# Side-chain requirements for a minibinder against phosphoglycolate phosphatase

A binder for this site on phosphoglycolate phosphatase from Rhodocyclales faces a largely acidic surface interrupted by patches of phenylalanine, proline and leucine. The chemical problem is to cover those nonpolar patches while leaving the nearby carboxylates either paired or in water.

The target sequence is: MSAVLTGARAVFWDFDGVIKESVSVKTEAFVQLFRPFGPRVCESVRSHHLANGGMSRFDKLPVYLEWAGLPSDEAHVADYCDRFSNAVFENVVTAPWVPGVEDYLRQNRHQQRFFLVTATPQEEIERILSAIDLQTCFLAVFGAPTLKSEAIRQTISDRGLVKSECVMVGDATADMAAAENNAIPFLLRRHADNVQAFLKYDGPFVEDFSGL

The starting design, an arginine-rich minibinder of 73 residues in three helices, is: SRRFRRLMRRFRRVYRRLLRALRRAGNNTRRRRALRRAIYRLEYRFYRFYKRYYRRFRNSRAYRDFLRFFYRR

Co-folded model of the target and the binder:
Amino acid sequence: MSAVLTGARAVFWDFDGVIKESVSVKTEAFVQLFRPFGPRVCESVRSHHLANGGMSRFDKLPVYLEWAGLPSDEAHVADYCDRFSNAVFENVVTAPWVPGVEDYLRQNRHQQRFFLVTATPQEEIERILSAIDLQTCFLAVFGAPTLKSEAIRQTISDRGLVKSECVMVGDATADMAAAENNAIPFLLRRHADNVQAFLKYDGPFVEDFSGL
Amino acid sequence: SRRFRRLMRRFRRVYRRLLRALRRAGNNTRRRRALRRAIYRLEYRFYRFYKRYYRRFRNSRAYRDFLRFFYRR
Repeated sequence: MSAVLTGARAVFWDFDGVIKESVSVKTEAFVQLFRPFGPRVCESVRSHHLANGGMSRFDKLPVYLEWAGLPSDEAHVADYCDRFSNAVFENVVTAPWVPGVEDYLRQNRHQQRFFLVTATPQEEIERILSAIDLQTCFLAVFGAPTLKSEAIRQTISDRGLVKSECVMVGDATADMAAAENNAIPFLLRRHADNVQAFLKYDGPFVEDFSGL
Repeated sequence: SRRFRRLMRRFRRVYRRLLRALRRAGNNTRRRRALRRAIYRLEYRFYRFYKRYYRRFRNSRAYRDFLRFFYRR
């Protein structure tokens, strides 16, 4: 399991649920945003968010706005992106590190090539990385609007990476799909919130990065 | 591809301008929020366009140049 990560020359990292224990923070923030619209809307938002880990808020918010009976135009989506960001930013920054990952990133950033690929909007993930002093661990950082699979594809091409020497480390089916689309290995970070999504998964996994 | 090239140039120019304005805003909380809202709107606009059309433009030089914007960070 750990050899898939430590043996790779290039590592594509997801952020939420891989670097920080931030999945529950984001779940509760989405639910809170829609609390004024009743418990049925909130329950639907929670269920959809948990079933669709790794899906961008740019895909989720139009759906949730419509369920709440609100306009889902560009301006309203941007407004709710801002509200969501304000609700989560400090809690993501202060969330616990996934065990072992901070040391791994800081100790190996000169031995392996690290890239961040996340559904978090670009400006927001850059703020988060700056706040936790992690921006220098990555050769490139890709958030929305860049699609994860396209970030991986272009990085492999531009840097002449060998696919069998790469790994995507993620916690969501979107991360696994991005790895599959690029024919690179996938390493699952397994946690309580993704058990259901990965019931049939038989590939390599870690529960955290302790002892690496 | 002429429309895609135009969109890519506009995105990069406006995004850089908004990022510079955000850095200059200092401790002005209201201005910072307005600028972030504008950045989200720009990111979302491009997301919808690219997600719909990415297979058509994924190999374009304009898209490669867009991604190189992030390699220098």

All structures and changes in binding described here are computed predictions rather than measurements. Each variant is compared with the template, meaning the best design so far. Substitutions are always in the binder, and target residues are identified as such.

## Helix 2 and its flanks

The first variant carries Y50F in helix 2, where the tyrosine lies against target L147 and E150 and hydrogen-bonds to the latter. The substitution is expected to enhance affinity, and it enters the template. F50 now rests on target P145, as does binder F11. A plausible reading is that nonpolar packing here is worth more than a hydrogen bond for which water competes.

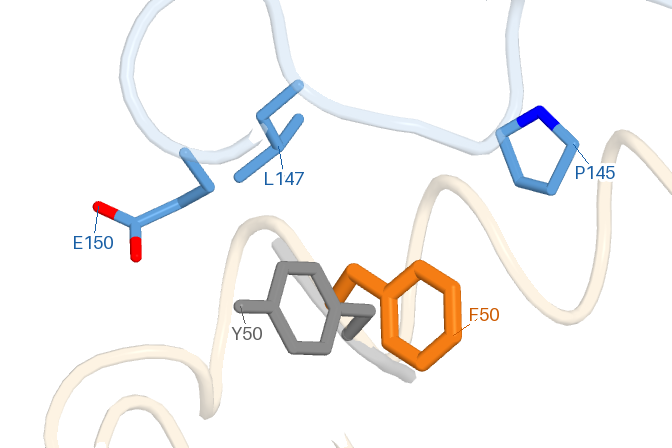
Y50F beside target P145, L147 and E150, with the old side chain in gray, the new one in orange and target residues in blue. These views use one predicted model apiece and draw its polar contacts as dashes; the description keeps to bonds found in a majority of the models.

Y47L replaces a ring that touches target S56, F58, D59, P145 and L147 and hydrogen-bonds to D59. A large loss of affinity is expected. Leucine keeps the three nonpolar partners but reaches neither polar one, suggesting that the site needs tyrosine's length and hydroxyl as well as hydrophobicity.

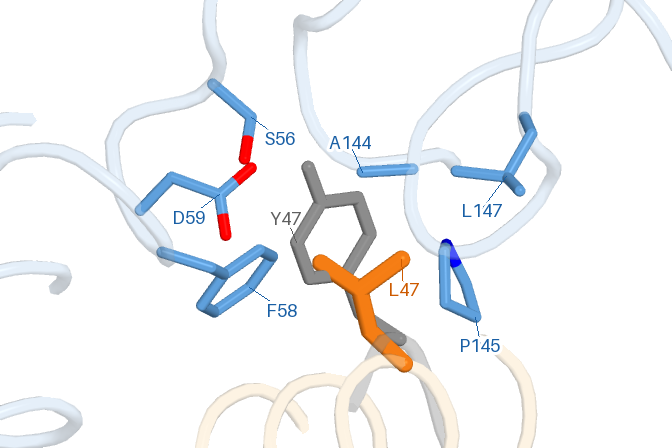
Y47L among target S56, F58, D59, P145 and L147.

Y15H and R41D come together. In helix 1, Y15 touches target Q122 and bonds to the backbone of target E123, while R41 forms a salt bridge with target E74. The pair is expected to reduce affinity sharply. The variant cannot be placed reliably on the target, so its contacts are unknown. Repulsion between D41 and target E74 is plausible, but neither substitution is tested alone.

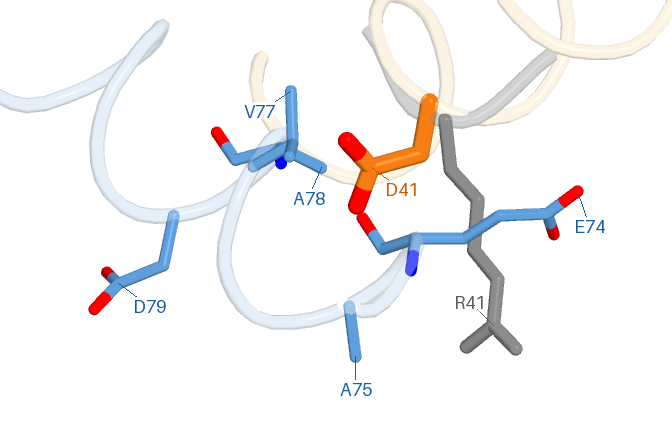
R41D near target E74, A75 and A78, with the variant superimposed on the template's pose.

The next variant combines Y40K and R73A. Y40 lies across target A78, C81, D82, S85 and P121, hydrogen-bonding to target S85 and E124, whereas R73 only grazes target L139 and R159. Predicted affinity falls steeply. K40 pairs with target E124 but covers less surface, and A73 has no stable partner. Lost ring packing is the likelier cause, although the two effects are not separated.

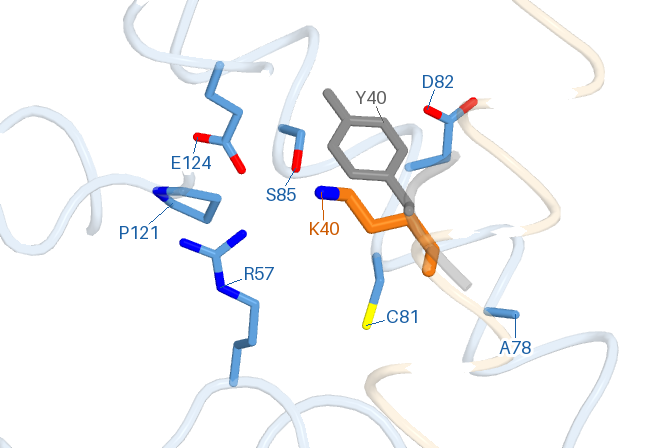
Y40K beside target C81, D82, S85, P121 and E124.

## Helix 3 and the adjoining loops

L67Y and Y71F alter a leucine that contacts target T146 and Q154 and a tyrosine that contacts target A140 and F142 and bonds to target D158. Affinity is expected to stay about the same, and neither is retained. Y67 hydrogen-bonds to target T155, and F71 meets target Q122, F142 and T146. Neighboring binder residues lose contacts, which may offset these gains.

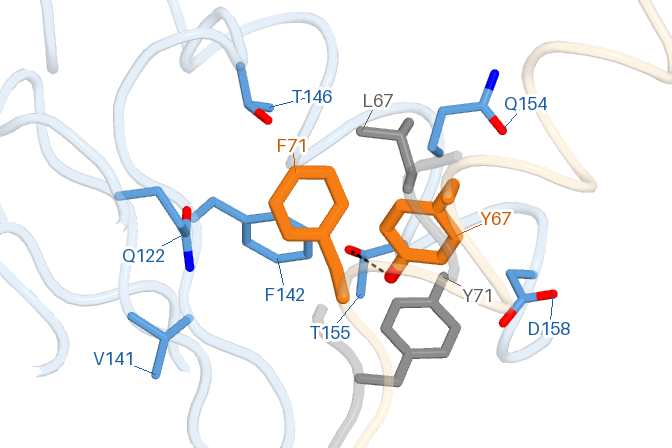
L67Y and Y71F near target Q122, F142, T146, Q154 and T155.

R58H changes the loop before helix 3, where arginine forms a salt bridge with target E150 while lying close to the like-charged target R153. It is expected to reduce affinity. Histidine preserves backbone hydrogen bonding but loses the salt bridge, probably because it is shorter and mostly uncharged.

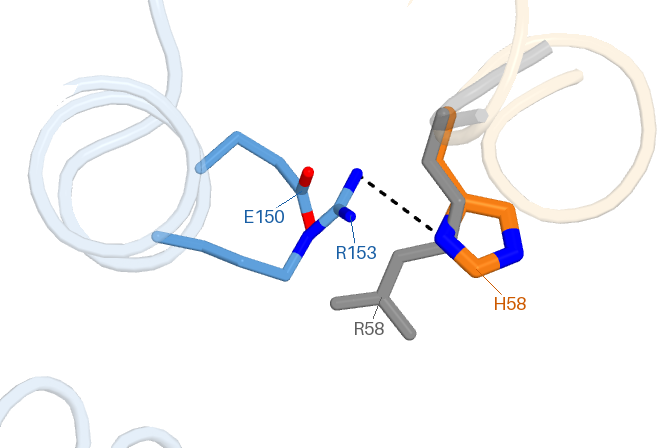
R58H beside target E150 and R153.

F70W enlarges a ring resting on target Q122 and F142, and the accompanying R73Q replaces the loosely engaged terminal arginine. Together they are expected to enhance affinity, and both join Y50F in the template. W70 keeps the same partners, while Q73 makes backbone hydrogen bonds with target L139 and R159. A broader ring, a better-seated terminus without a positive side chain near target R159, or both could be responsible.

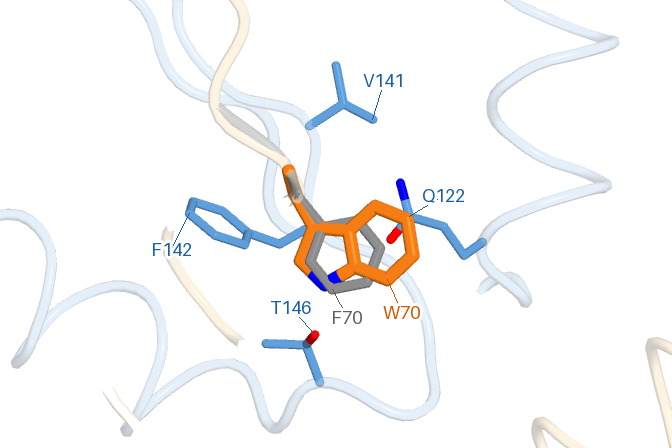
F70W against target Q122 and F142.

## Helix 1 and the interface margins

L19R places arginine where a helix 1 leucine just brushes target E123. The expected result is reduced affinity. R19 gains a salt bridge with target E126, but binder F11, Y40 and E43 each lose an interaction. The new ion pair may not repay this disturbance.

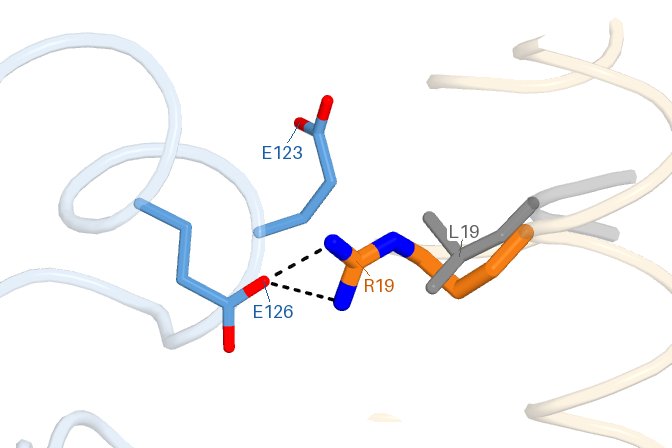
L19R near target E123 and E126.

D65A removes a helix 3 carboxylate that has no lasting contact with the target. No appreciable change in affinity is predicted, and the template stands. Alanine likewise finds no partner, consistent with a position outside the interface.

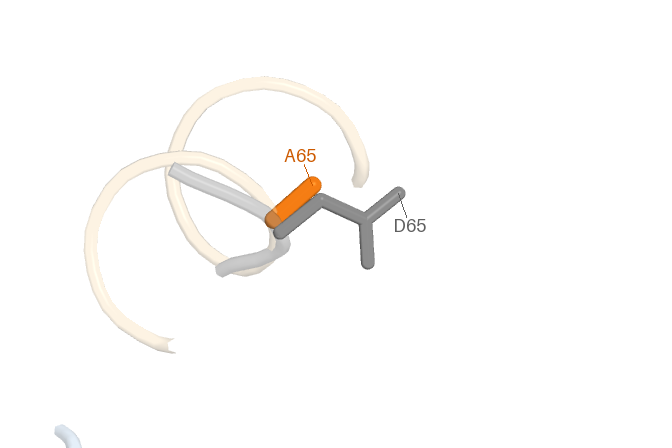
D65A, with no target residue close enough to be drawn.

W70F and R72L restore the smaller ring against target Q122 and F142 and replace an arginine that pairs with target E126, touches target V141 and bonds to the backbone of target L139. This variant is expected to reduce affinity. F70 keeps the ring's partners, but L72 only skims target L139. Either less aromatic surface or a looser tail could account for the loss.

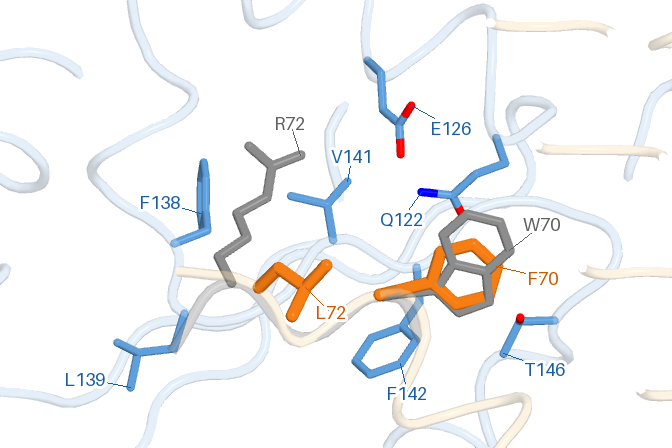
W70F and R72L near target Q122, E126, L139, V141 and F142.

A34R changes a residue with no regular partner, and its companion Y54G removes a ring from target L147 and E150. Expected affinity is essentially unchanged, so neither is kept. Neither new residue contacts the target steadily, but binder K51 now reaches target L147, perhaps compensating for the ring.

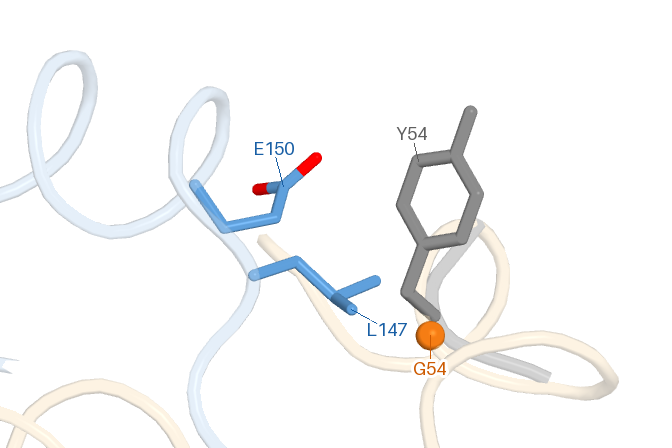
Y54G beside target L147 and E150.

## The helical bundle and its termini

F50L and R58K are chemically conservative substitutions of a ring that now touches target P145 and L147 and of the arginine paired with target E150. They are expected to reduce affinity greatly. L50 retains only target P145, and K58 makes no salt bridge despite its charge. As with R58H, arginine's reach and geometry may matter, though the smaller side chain at position 50 could share the cost.

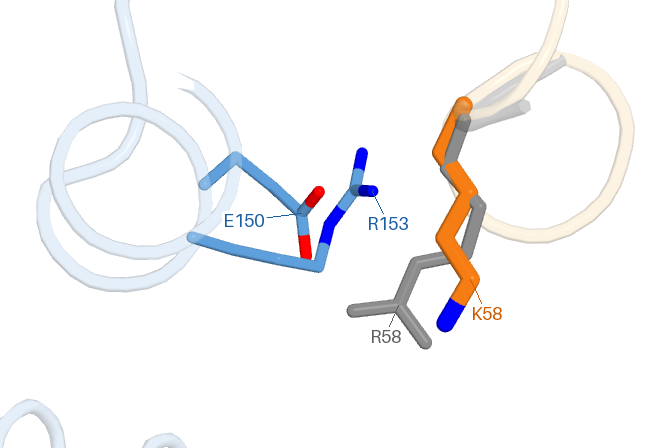
R58K beside target E150 and R153.

F46T and R64Q alter residues that lean on target P145 and Q154, respectively. Predicted affinity holds level, and the template is unchanged. Both replacements keep those partners, suggesting that neither contact depends on a ring or a charge.

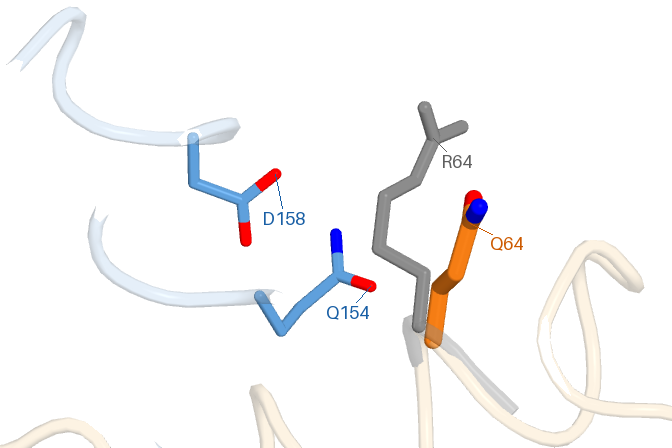
R64Q near target Q154 and D158.

Y47S and W70T put small polar residues in place of the tyrosine spanning target F58, D59 and P145 and the tryptophan on target Q122 and F142. A severe reduction in affinity is expected. No dependable binding arrangement emerges, so contacts cannot explain the result directly. It agrees with the sensitivity seen in Y47L, but the share due to W70T is unknown.

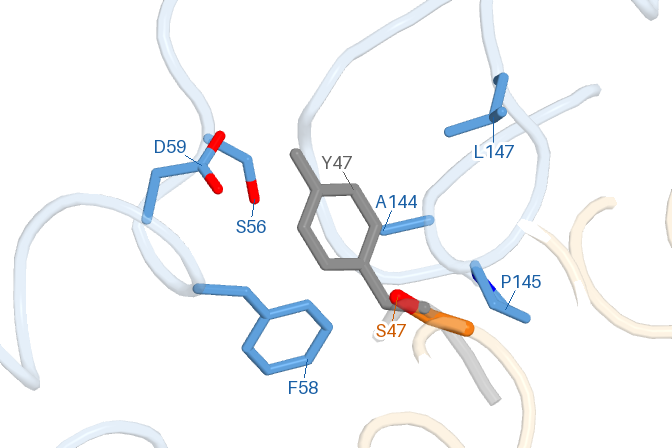
Y47S near target F58, D59, P145 and L147, with the variant superimposed on the template's pose.

R3A removes a charge near the amino terminus that has no steady target partner. It is expected to leave affinity much as it was and is not adopted. A3 also stays out of contact, so this one charge appears dispensable.

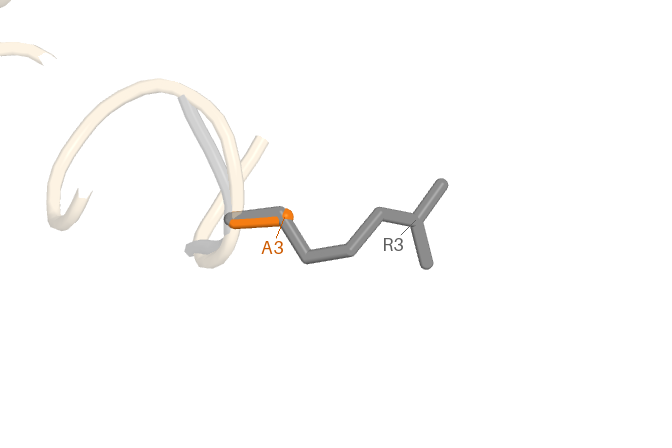
R3A, with no target residue near enough to show.

Y54V puts a small branched side chain in place of the ring on target L147 and E150. The predicted effect on affinity is neutral, and tyrosine stays in the template. Valine keeps both contacts. Taken with the glycine variant, this suggests that position 54 contributes little despite touching the target.

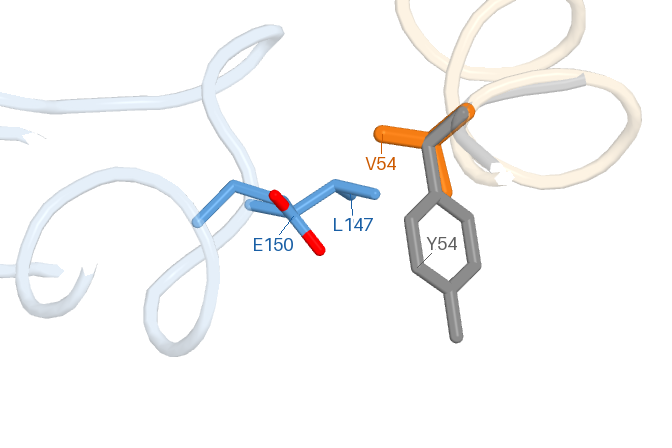
Y54V beside target L147 and E150.

L67A shortens the helix 3 leucine lying against target T146 and Q154. This single substitution is expected to reduce affinity substantially. Alanine no longer reaches target T146, and binder R72 loses its contacts with target E126 and V141. Since tyrosine is tolerated here alongside Y71F, the position probably needs bulk to seat the helix and its tail.

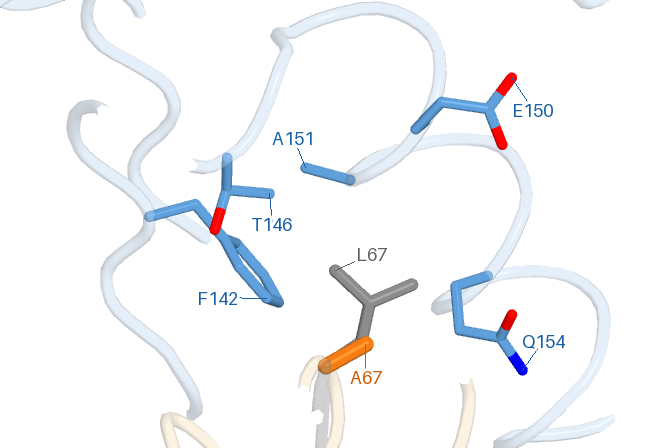
L67A near target F142, T146 and Q154.

R72Q neutralizes the tail residue that pairs with target E126 and touches target L139 and V141. Little difference in affinity is expected, and it is not carried forward. Glutamine gives up the salt bridge but lies along target F138 to V141, keeping the backbone hydrogen bond to target L139. That bond, absent with L72, may matter more than the charge.

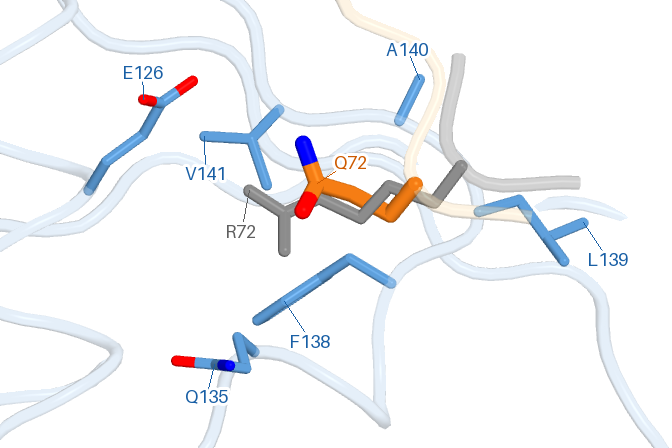
R72Q near target E126, F138, L139, A140 and V141.

## The interface as a whole

The best design carries Y50F, F70W and R73Q. Its interface is modelled with confidence, and its affinity is expected to be far higher than that of the starting design.

Its sequence is: SRRFRRLMRRFRRVYRRLLRALRRAGNNTRRRRALRRAIYRLEYRFYRFFKRYYRRFRNSRAYRDFLRFWYRQ

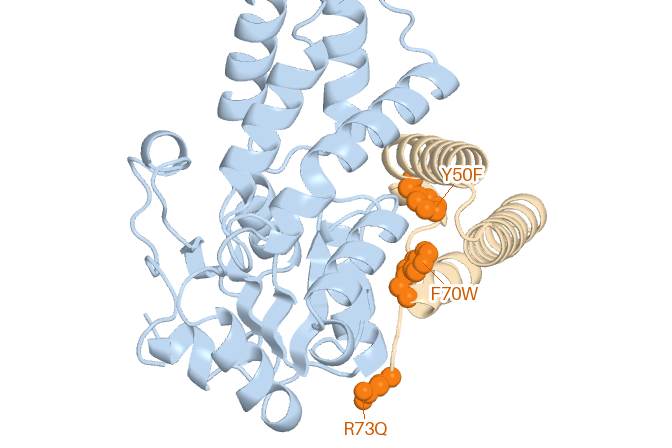
The final complex, with the target in pale blue, the binder in pale orange and the side chains introduced by Y50F, F70W and R73Q as orange spheres.

The predictions favor an aromatic face on helix 2. Tyrosine suits position 47, and probably 40, where the ring covers nonpolar surface and the hydroxyl can reach a carboxylate, while phenylalanine suits position 50 beside target P145. They also favor arginine at 58 opposite target E150 and a bulky residue at 67 against target T146. Support for a positive residue at 41, tryptophan at 70 and glutamine at 73 comes only from paired substitutions. Position 72 accepts arginine or glutamine, both of which preserve its backbone bond, and positions 3, 34, 46, 54, 64 and 65 tolerate the changes tried.

The predictions disfavor shrinking the side chains at 47 and 67 and, less certainly, placing an acid opposite target E74. Nor does an added salt bridge ensure higher predicted affinity: on this acidic surface, the variants that gain one at position 19 or 40 also give up existing packing and fare worse.